The target is the cellobiose-specific IIA component of the PTS system from Bacillota.

Target sequence: MEDNNQFSEENVKNTMNIILNAGDARDFISKALDDVANSNYDNAKENMKKANEKLVKAHRLQTKKIQEEAEGKPIQYSVLFTHAQDTLMTINTEYNLANHLIKIFEKRDCQCKGDLNEKK

Starting nanobody, numbered sequentially along the chain: EVQLQASGGGFVQPGGSLRLSCAASGYTDNIIYTGWFRQAPGKEREFVSAIDPRDGGFTYYADSVKGRFTISRDNSKNTVYLQMNSLRAEDTATYYCAPIVEETEGGLNTLRIYWGQGTQVTVSS

Structure prediction before any mutation:
């Protein structure tokens, strides 16, 4: 019936949007780490903000699909959704690690500059 | 590794048609879907259409293009097509075809989109 096919289409469309937004977040994270490599910490933080916005969008789509499955709607391509969810969690971990790396390198750059000034 | 090349963009009047091509080269066994995405100037990239590469596989469309766009494939040429009919000014964008690939990272199966060069579609009077 159209309702059954419509649920299947909506599931795949949402999964594609999860993958798209998670991938966009990964691109912003990569740009932020490039910024760190060049000591551009303000730019790195701005790119991390953009990454977070994309992750929030992806997580909202994940939450919607979890609720629909809990409501007993027909399950189709749940394996694909599971892999998309694994992908989102992996990128979320990259986001968290990148935030820590930014803090570590910014602090070390500040300490390095202070040490050089003292020795002069 | 999988390489996808999008082509067939151009300038067209509203109501017109274009067919985009997405040719694959290299290893393709781990492609779960081939997707079309688009990005208009100043906007975020958005999903347009996707096709399952299996024989008799399903096709999927964003609501904004459903009924106007048709995705298809020719497995003998490793090519995916996007037939765009009844084009509107809001369809103006750079169009990307991209594989959605299943990869193993540290024992986890994850999905990845590999972005290539896009092809420009401009719909204007």
């Amino acid at each position: 019936m159209e309702d059954n096919n419509q649920f299947s289409e909506e599931n795949v469309k949402n999964t594609m949007n999860i993958i798209l937004n998670a991938g966009d977040a990964r691109d912003f994270i990569s740009k932020a780490l490039d910024d760190v490599a060049n000591s551009n910490y303000d730019n790195a933080k701005e790119n991390m903000k953009k990454a977070n916005e994309k992750l929030v969008k992806a997580h909202r789509l994940q939450t919607k699909k979890i609720q629909e499955e809990a409501e007993g709607k027909p399950i189709q391509y749940s394996v694909l959704f599971t892999h998309a969810q694994d992908t989102l969690m992996t990128i979320n971990t990259e986001y968290n690690l990148a935030n820590h790396l930014i803090k570590i390198f910014e602090k070390r750059d500040c300490q390095c500059k202070g040490d050089l000034n003292e020795k002069k | 590794e999988v390489q996808l090349q999008a082509s067939g963009g151009g300038f067209v009047q509203p109501g017109g048609s274009l067919r985009l091509s997405c040719a694959a080269s290299g290893y393709t066994d781990n492609i779960i879907y081939t997707g079309w995405f688009r990005q208009a100037p100043g906007k975020e990239r958005e999903f347009v259409s996707a096709i399952d590469p299996r024989d008799g596989g399903f096709t999927y469309y964003a609501d904004s293009v459903k009924g106007r766009f048709t995705i298809s494939r020719d497995n003998s040429k490793n090519t995916v097509y996007l037939q765009m009919n009844s084009l509107r000014a809001e369809d103006t964008a750079t169009y990307y075809c991209a594989p959605i690939v299943e990869e193993t990272e540290g024992g986890l199966n994850t999905l990845r989109i590999y972005w290539g060069q896009g092809t420009q579609v401009t719909v204007s009077s």

All structures and binding outcomes described here are computed predictions, not measurements.

## Variant 1

With serine in place of Tyr33, phenylalanine in place of Asp52 and alanine in place of Thr110, predicted binding is inferior to that of the starting nanobody, which remains the template. There, Tyr33 rests against target Val12, Met16 and Leu80, and Thr110 against target Asp86 and Thr87, while Asp52 has no stable partner. The smaller side chains may sacrifice this packing, but the variant cannot be placed reliably.

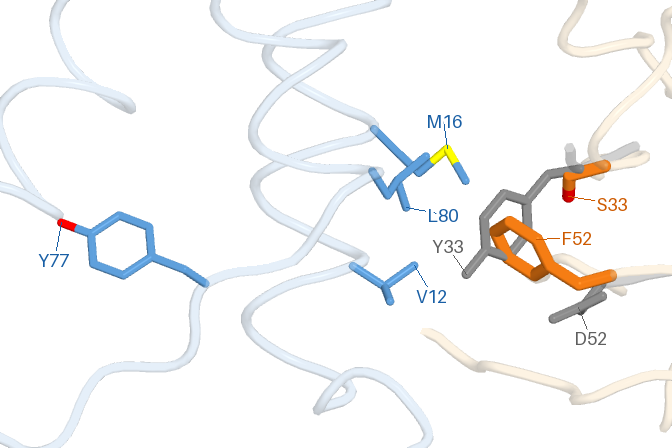
Serine in place of Tyr33 and phenylalanine in place of Asp52, with old side chains gray, new ones orange, and target Val12, Met16, Tyr77 and Leu80 blue. Throughout, dashed lines are the polar contacts of just the one model drawn; only those that persist from model to model count as bonds in the text.

## Variant 2

Given glycine in place of Phe58, the variant is expected to surpass the template in binding. This CDR2 phenylalanine only grazes target Gln76 and Tyr77, and glycine makes no lasting contact, so the contacts leave the gain unexplained. Gly58 is carried forward.

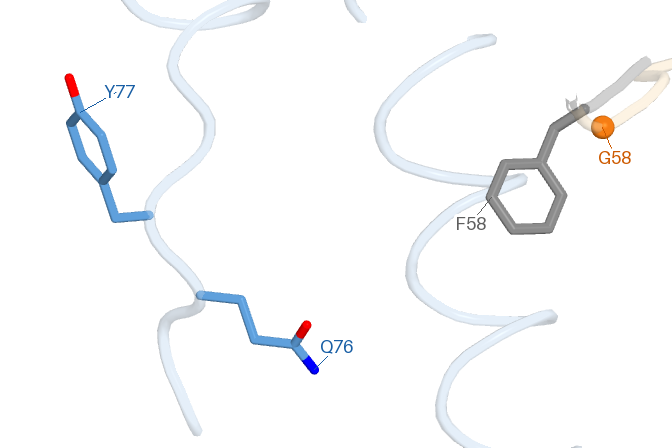
Glycine in place of Phe58, beside target Gln76 and Tyr77.

## Variant 3

For asparagine in place of Asp52, the predicted result is a loss of binding relative to the template. Neither residue steadily engages the target, so any role for this CDR2 charge is presumably indirect. Asp52 stays.

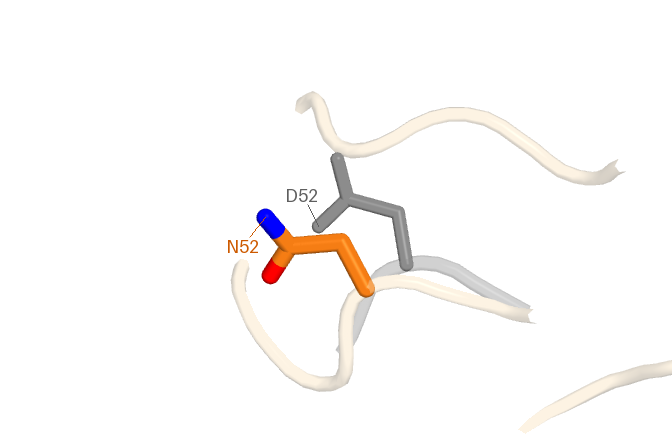
Asparagine in place of Asp52, with no target residue near enough to draw.

## Variant 4

Tryptophan in place of Ile32, asparagine in place of Glu102 and tyrosine in place of Leu111 together seem to hurt modelled binding. In CDR1, position 32 shifts from target Leu80 to Val79 and His83. In CDR3, position 102 loses its hydrogen bond to target His83, while Tyr111 preserves the leucine's contacts. The larger rings may fit less well, but no replacement is isolated, and none is kept.

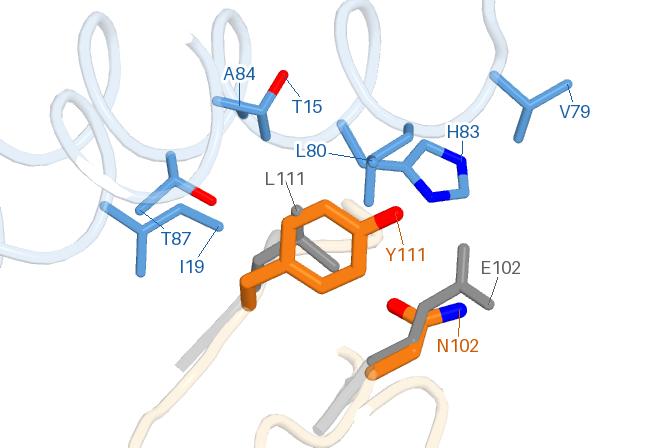
Tyrosine in place of Leu111 and asparagine in place of Glu102, near target Ile19, Leu80, His83 and Thr87.

## Variant 5

Predicted affinity improves with phenylalanine in place of Tyr33. The CDR1 ring still lies against target Val12, Met16 and Leu80 and now reaches Phe7, suggesting that this hydrophobic patch prefers a ring without a hydroxyl. Binder Tyr60 also meets target Phe7, and binder Tyr61 gains a backbone hydrogen bond to target Glu9, although binder Leu111 loses target Ala84. This variant becomes the template.

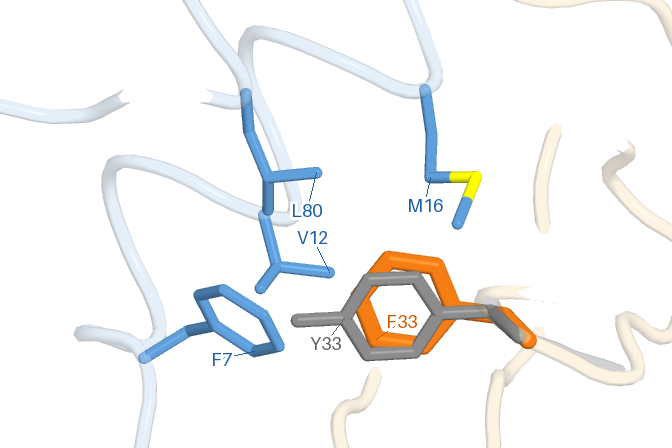
Phenylalanine in place of Tyr33, among target Phe7, Val12, Met16 and Leu80.

## Variant 6

Set against the template, a variant with phenylalanine in place of Asp52, lysine in place of Gly58 and leucine in place of Ile100 shows far inferior computed binding. Beforehand, Asp52 and Gly58 merely brush target Phe7 and Gln6, respectively, while Ile100 in CDR3 sits against target Met16 and Ile19. No dependable arrangement of the new complex emerges, leaving the cause unresolved. The template stands.

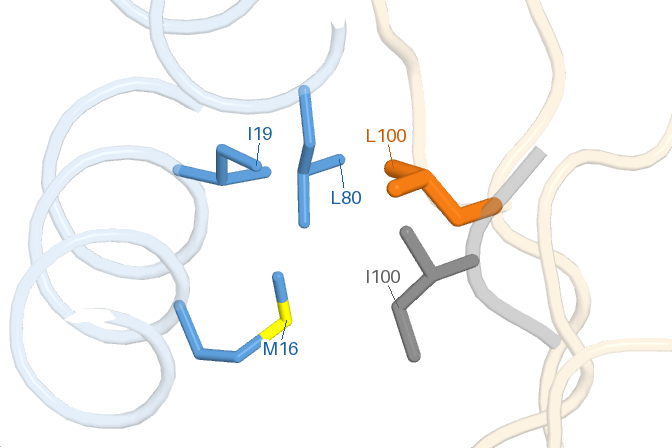
Leucine in place of Ile100, near target Met16, Ile19 and Leu80.

## Variant 7

Given arginine in place of Glu102, isoleucine in place of Thr110 and tyrosine in place of Arg112, the variant is expected to bind better than the template. Arg112 holds a positive charge near target Arg26, whereas tyrosine packs against that residue, plausibly relieving repulsion. Ile110 retains contact with target Asp86 and Thr87, and position 102 gives up its hydrogen bond to target His83. These CDR3 replacements all enter the template, with their separate contributions unknown.

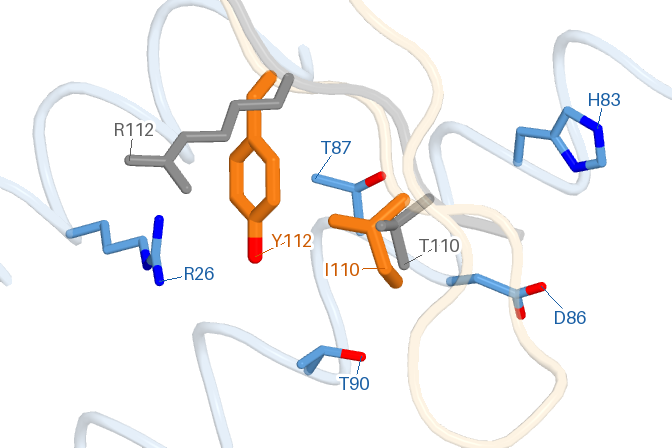
Isoleucine in place of Thr110 and tyrosine in place of Arg112, near target Arg26, Asp86 and Thr87.

## Variant 8

For leucine in place of Ala50, the result is a large loss in predicted binding. This CDR2 alanine just reaches target Met16. Leucine contacts it more fully, but binder Phe33 loses target Phe7 and Val12, and binder Tyr60 also loses Phe7. The added bulk appears to disrupt neighbouring packing, and Ala50 is retained.

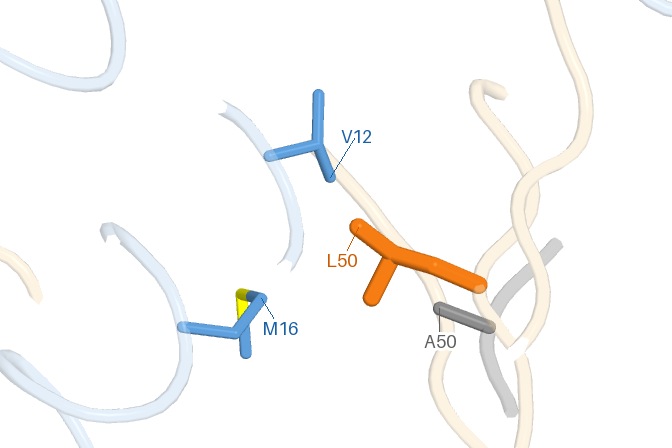
Leucine in place of Ala50, beside target Val12 and Met16.

## Variant 9

Valine in place of Ile110 seems to matter little for modelled binding. The shorter side chain keeps target Thr87 but loses Asp86, while binder Tyr112 picks up a contact with Thr87 that may compensate. The template keeps Ile110.

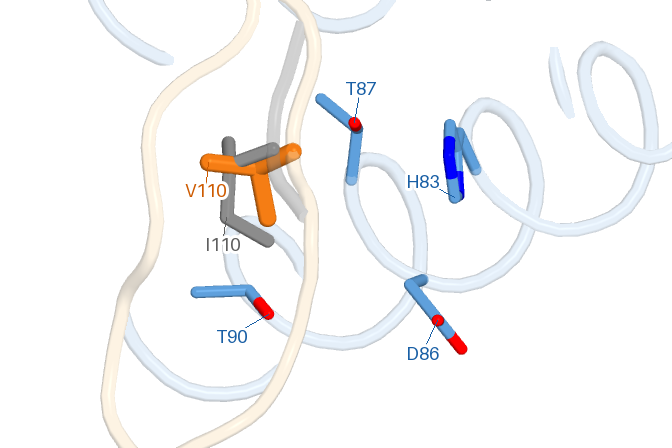
Valine in place of Ile110, near target His83, Asp86, Thr87 and Thr90.

## Variant 10

Predicted affinity is sharply reduced with methionine in place of Ala50. Methionine extends beyond alanine's reach to lie against target Val12 and Met16, but binder Phe33 loses both, along with target Phe7. Binder Asp63 also approaches the like-charged target Glu10. As with leucine, a larger side chain seems to displace the nearby ring, and Ala50 stays.

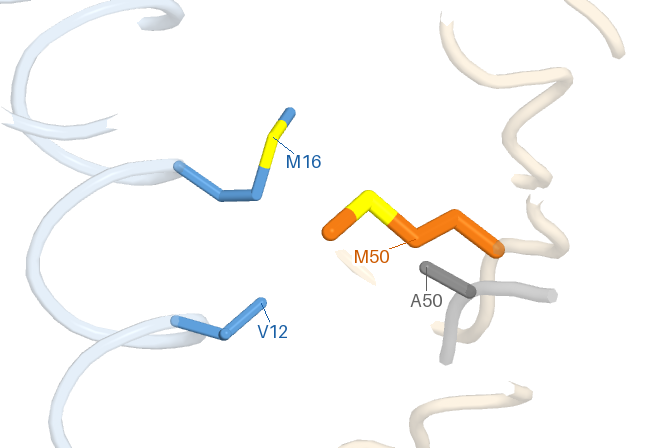
Methionine in place of Ala50, beside target Val12 and Met16.

## Variant 11

With asparagine in place of Thr59, leucine in place of Asn109 and histidine in place of Leu111, computed binding is far inferior to the template's. Position 59 still skims target Glu9, and position 109 still meets target His83. His111 keeps the leucine's contacts and adds a hydrogen bond to His83, but binder Ile100 loses target Ile19. A polar ring may suit the surroundings of Ile19 poorly, though the other replacements could contribute. None is retained.

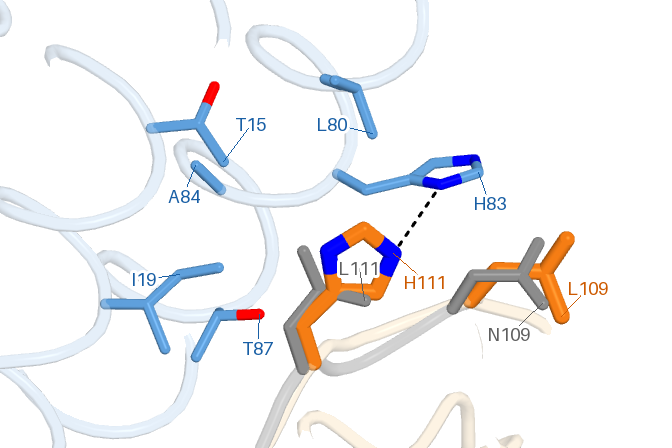
Histidine in place of Leu111 and leucine in place of Asn109, near target Ile19, His83 and Thr87.

## Variant 12

Given proline in place of Arg54, threonine in place of Leu111 and phenylalanine in place of Ile113, binding is expected to fall far short of the template's. In the template, Arg54 hydrogen-bonds to the backbone of target Asn5, Leu111 covers target Ile19 and His83, and Ile113 covers target Ile19 and Leu20. The variant's position on the target is too uncertain to show which interactions suffer. The template is unchanged.

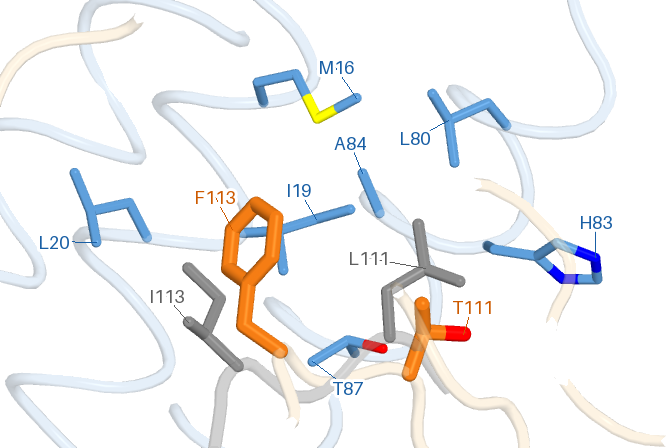
Threonine in place of Leu111 and phenylalanine in place of Ile113, near target Ile19, Leu20, His83 and Thr87.

## Variant 13

Asparagine in place of Arg102, lysine in place of Asn109 and threonine in place of Leu111 give a large predicted loss of binding. Positions 102 and 109 meet target His83 much as before. Thr111 keeps target Ile19 and the backbone hydrogen bond to Thr87, but loses His83. Binder Ile100 loses target Ile19, while binder Ile110 gains target Thr90. Threonine may be too small and polar to stand in for leucine, although it is not tested alone. The variant is set aside.

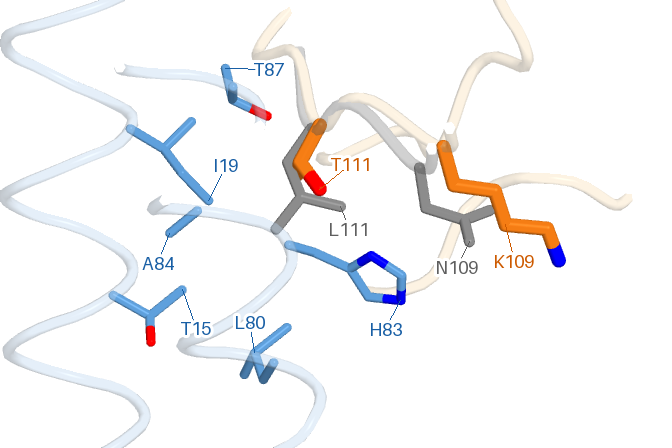
Threonine in place of Leu111 and lysine in place of Asn109, near target Ile19, His83 and Thr87.

## Variant 14

Glutamate in place of Asp55, serine in place of Gly57 and threonine in place of Ile113 seem to hurt predicted binding. Position 55 loses its backbone hydrogen bond to target Asn5, although binder Thr59 gains one, and position 57 stays peripheral. Thr113 only grazes target Ile19, where isoleucine covers both Ile19 and Leu20. Binder Tyr112 leaves target Arg26 as binder Arg102 settles against target His83. Reduced hydrophobic packing is one plausible cause, and the template stands.

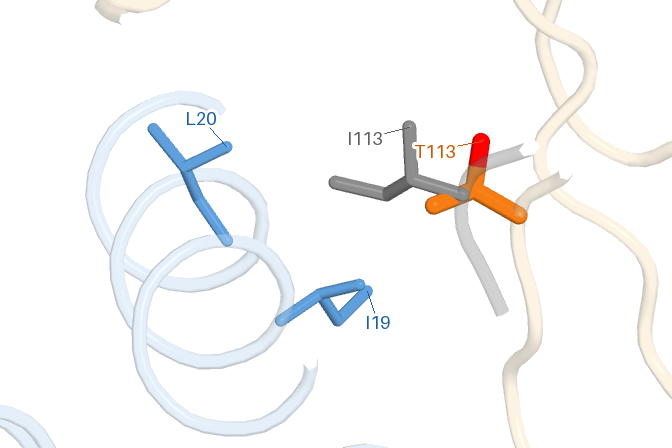
Threonine in place of Ile113, beside target Ile19 and Leu20.

## Variant 15

Predicted affinity is essentially unchanged with leucine in place of Tyr112. Leucine touches target Arg26 more lightly than tyrosine does, while binder Glu105 forms a salt bridge with Arg26 but nears the like-charged target Glu94. An aromatic ring thus appears dispensable here, though the template keeps Tyr112.

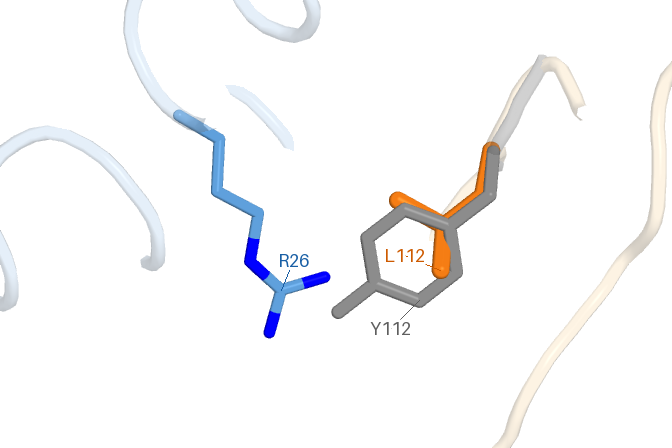
Leucine in place of Tyr112, beside target Arg26.

## Final design and target preferences

The best design is variant 7, which carries Phe33, Gly58, Arg102, Ile110 and Tyr112. It is predicted to bind far better than the starting nanobody, with moderate confidence in the modelled interface.

Final sequence: EVQLQASGGGFVQPGGSLRLSCAASGYTDNIIFTGWFRQAPGKEREFVSAIDPRDGGGTYYADSVKGRFTISRDNSKNTVYLQMNSLRAEDTATYYCAPIVRETEGGLNILYIYWGQGTQVTVSS

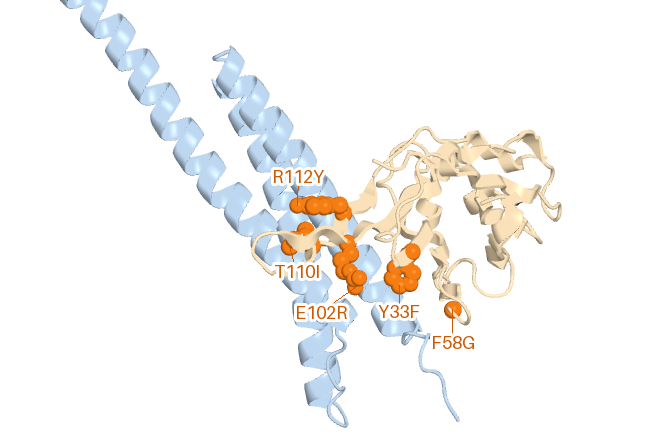
The final complex, with the target pale blue, the binder pale orange and side chains that differ from the start as orange spheres.

The predictions favor hydrophobic coverage of the target's helices. Binder Phe33 covers target Phe7, Val12, Met16 and Leu80, supported by framework Phe47 and Tyr60. Binder Ile100, Leu111 and Ile113 gather around target Ile19, while framework Phe37 and Trp115 meet target Leu20. Salt bridges, whose residues are never varied, link binder Glu44 to target Lys54 and Lys57, binder Asp63 to target Lys13, and binder Lys66 to target Glu9.

On the binder, single replacements favor phenylalanine over tyrosine at 33, a small alanine at 50, aspartate over asparagine at 52 and glycine over phenylalanine at 58. Position 110 accepts isoleucine or valine, and position 112 accepts uncharged tyrosine or leucine. The predictions argue most clearly against bulk at 50, where new contacts come at the expense of Phe33's packing. More tentatively, since the evidence comes from combined replacements, they favor keeping the aliphatic residues at 100, 111 and 113 and avoiding a positive charge opposite target Arg26.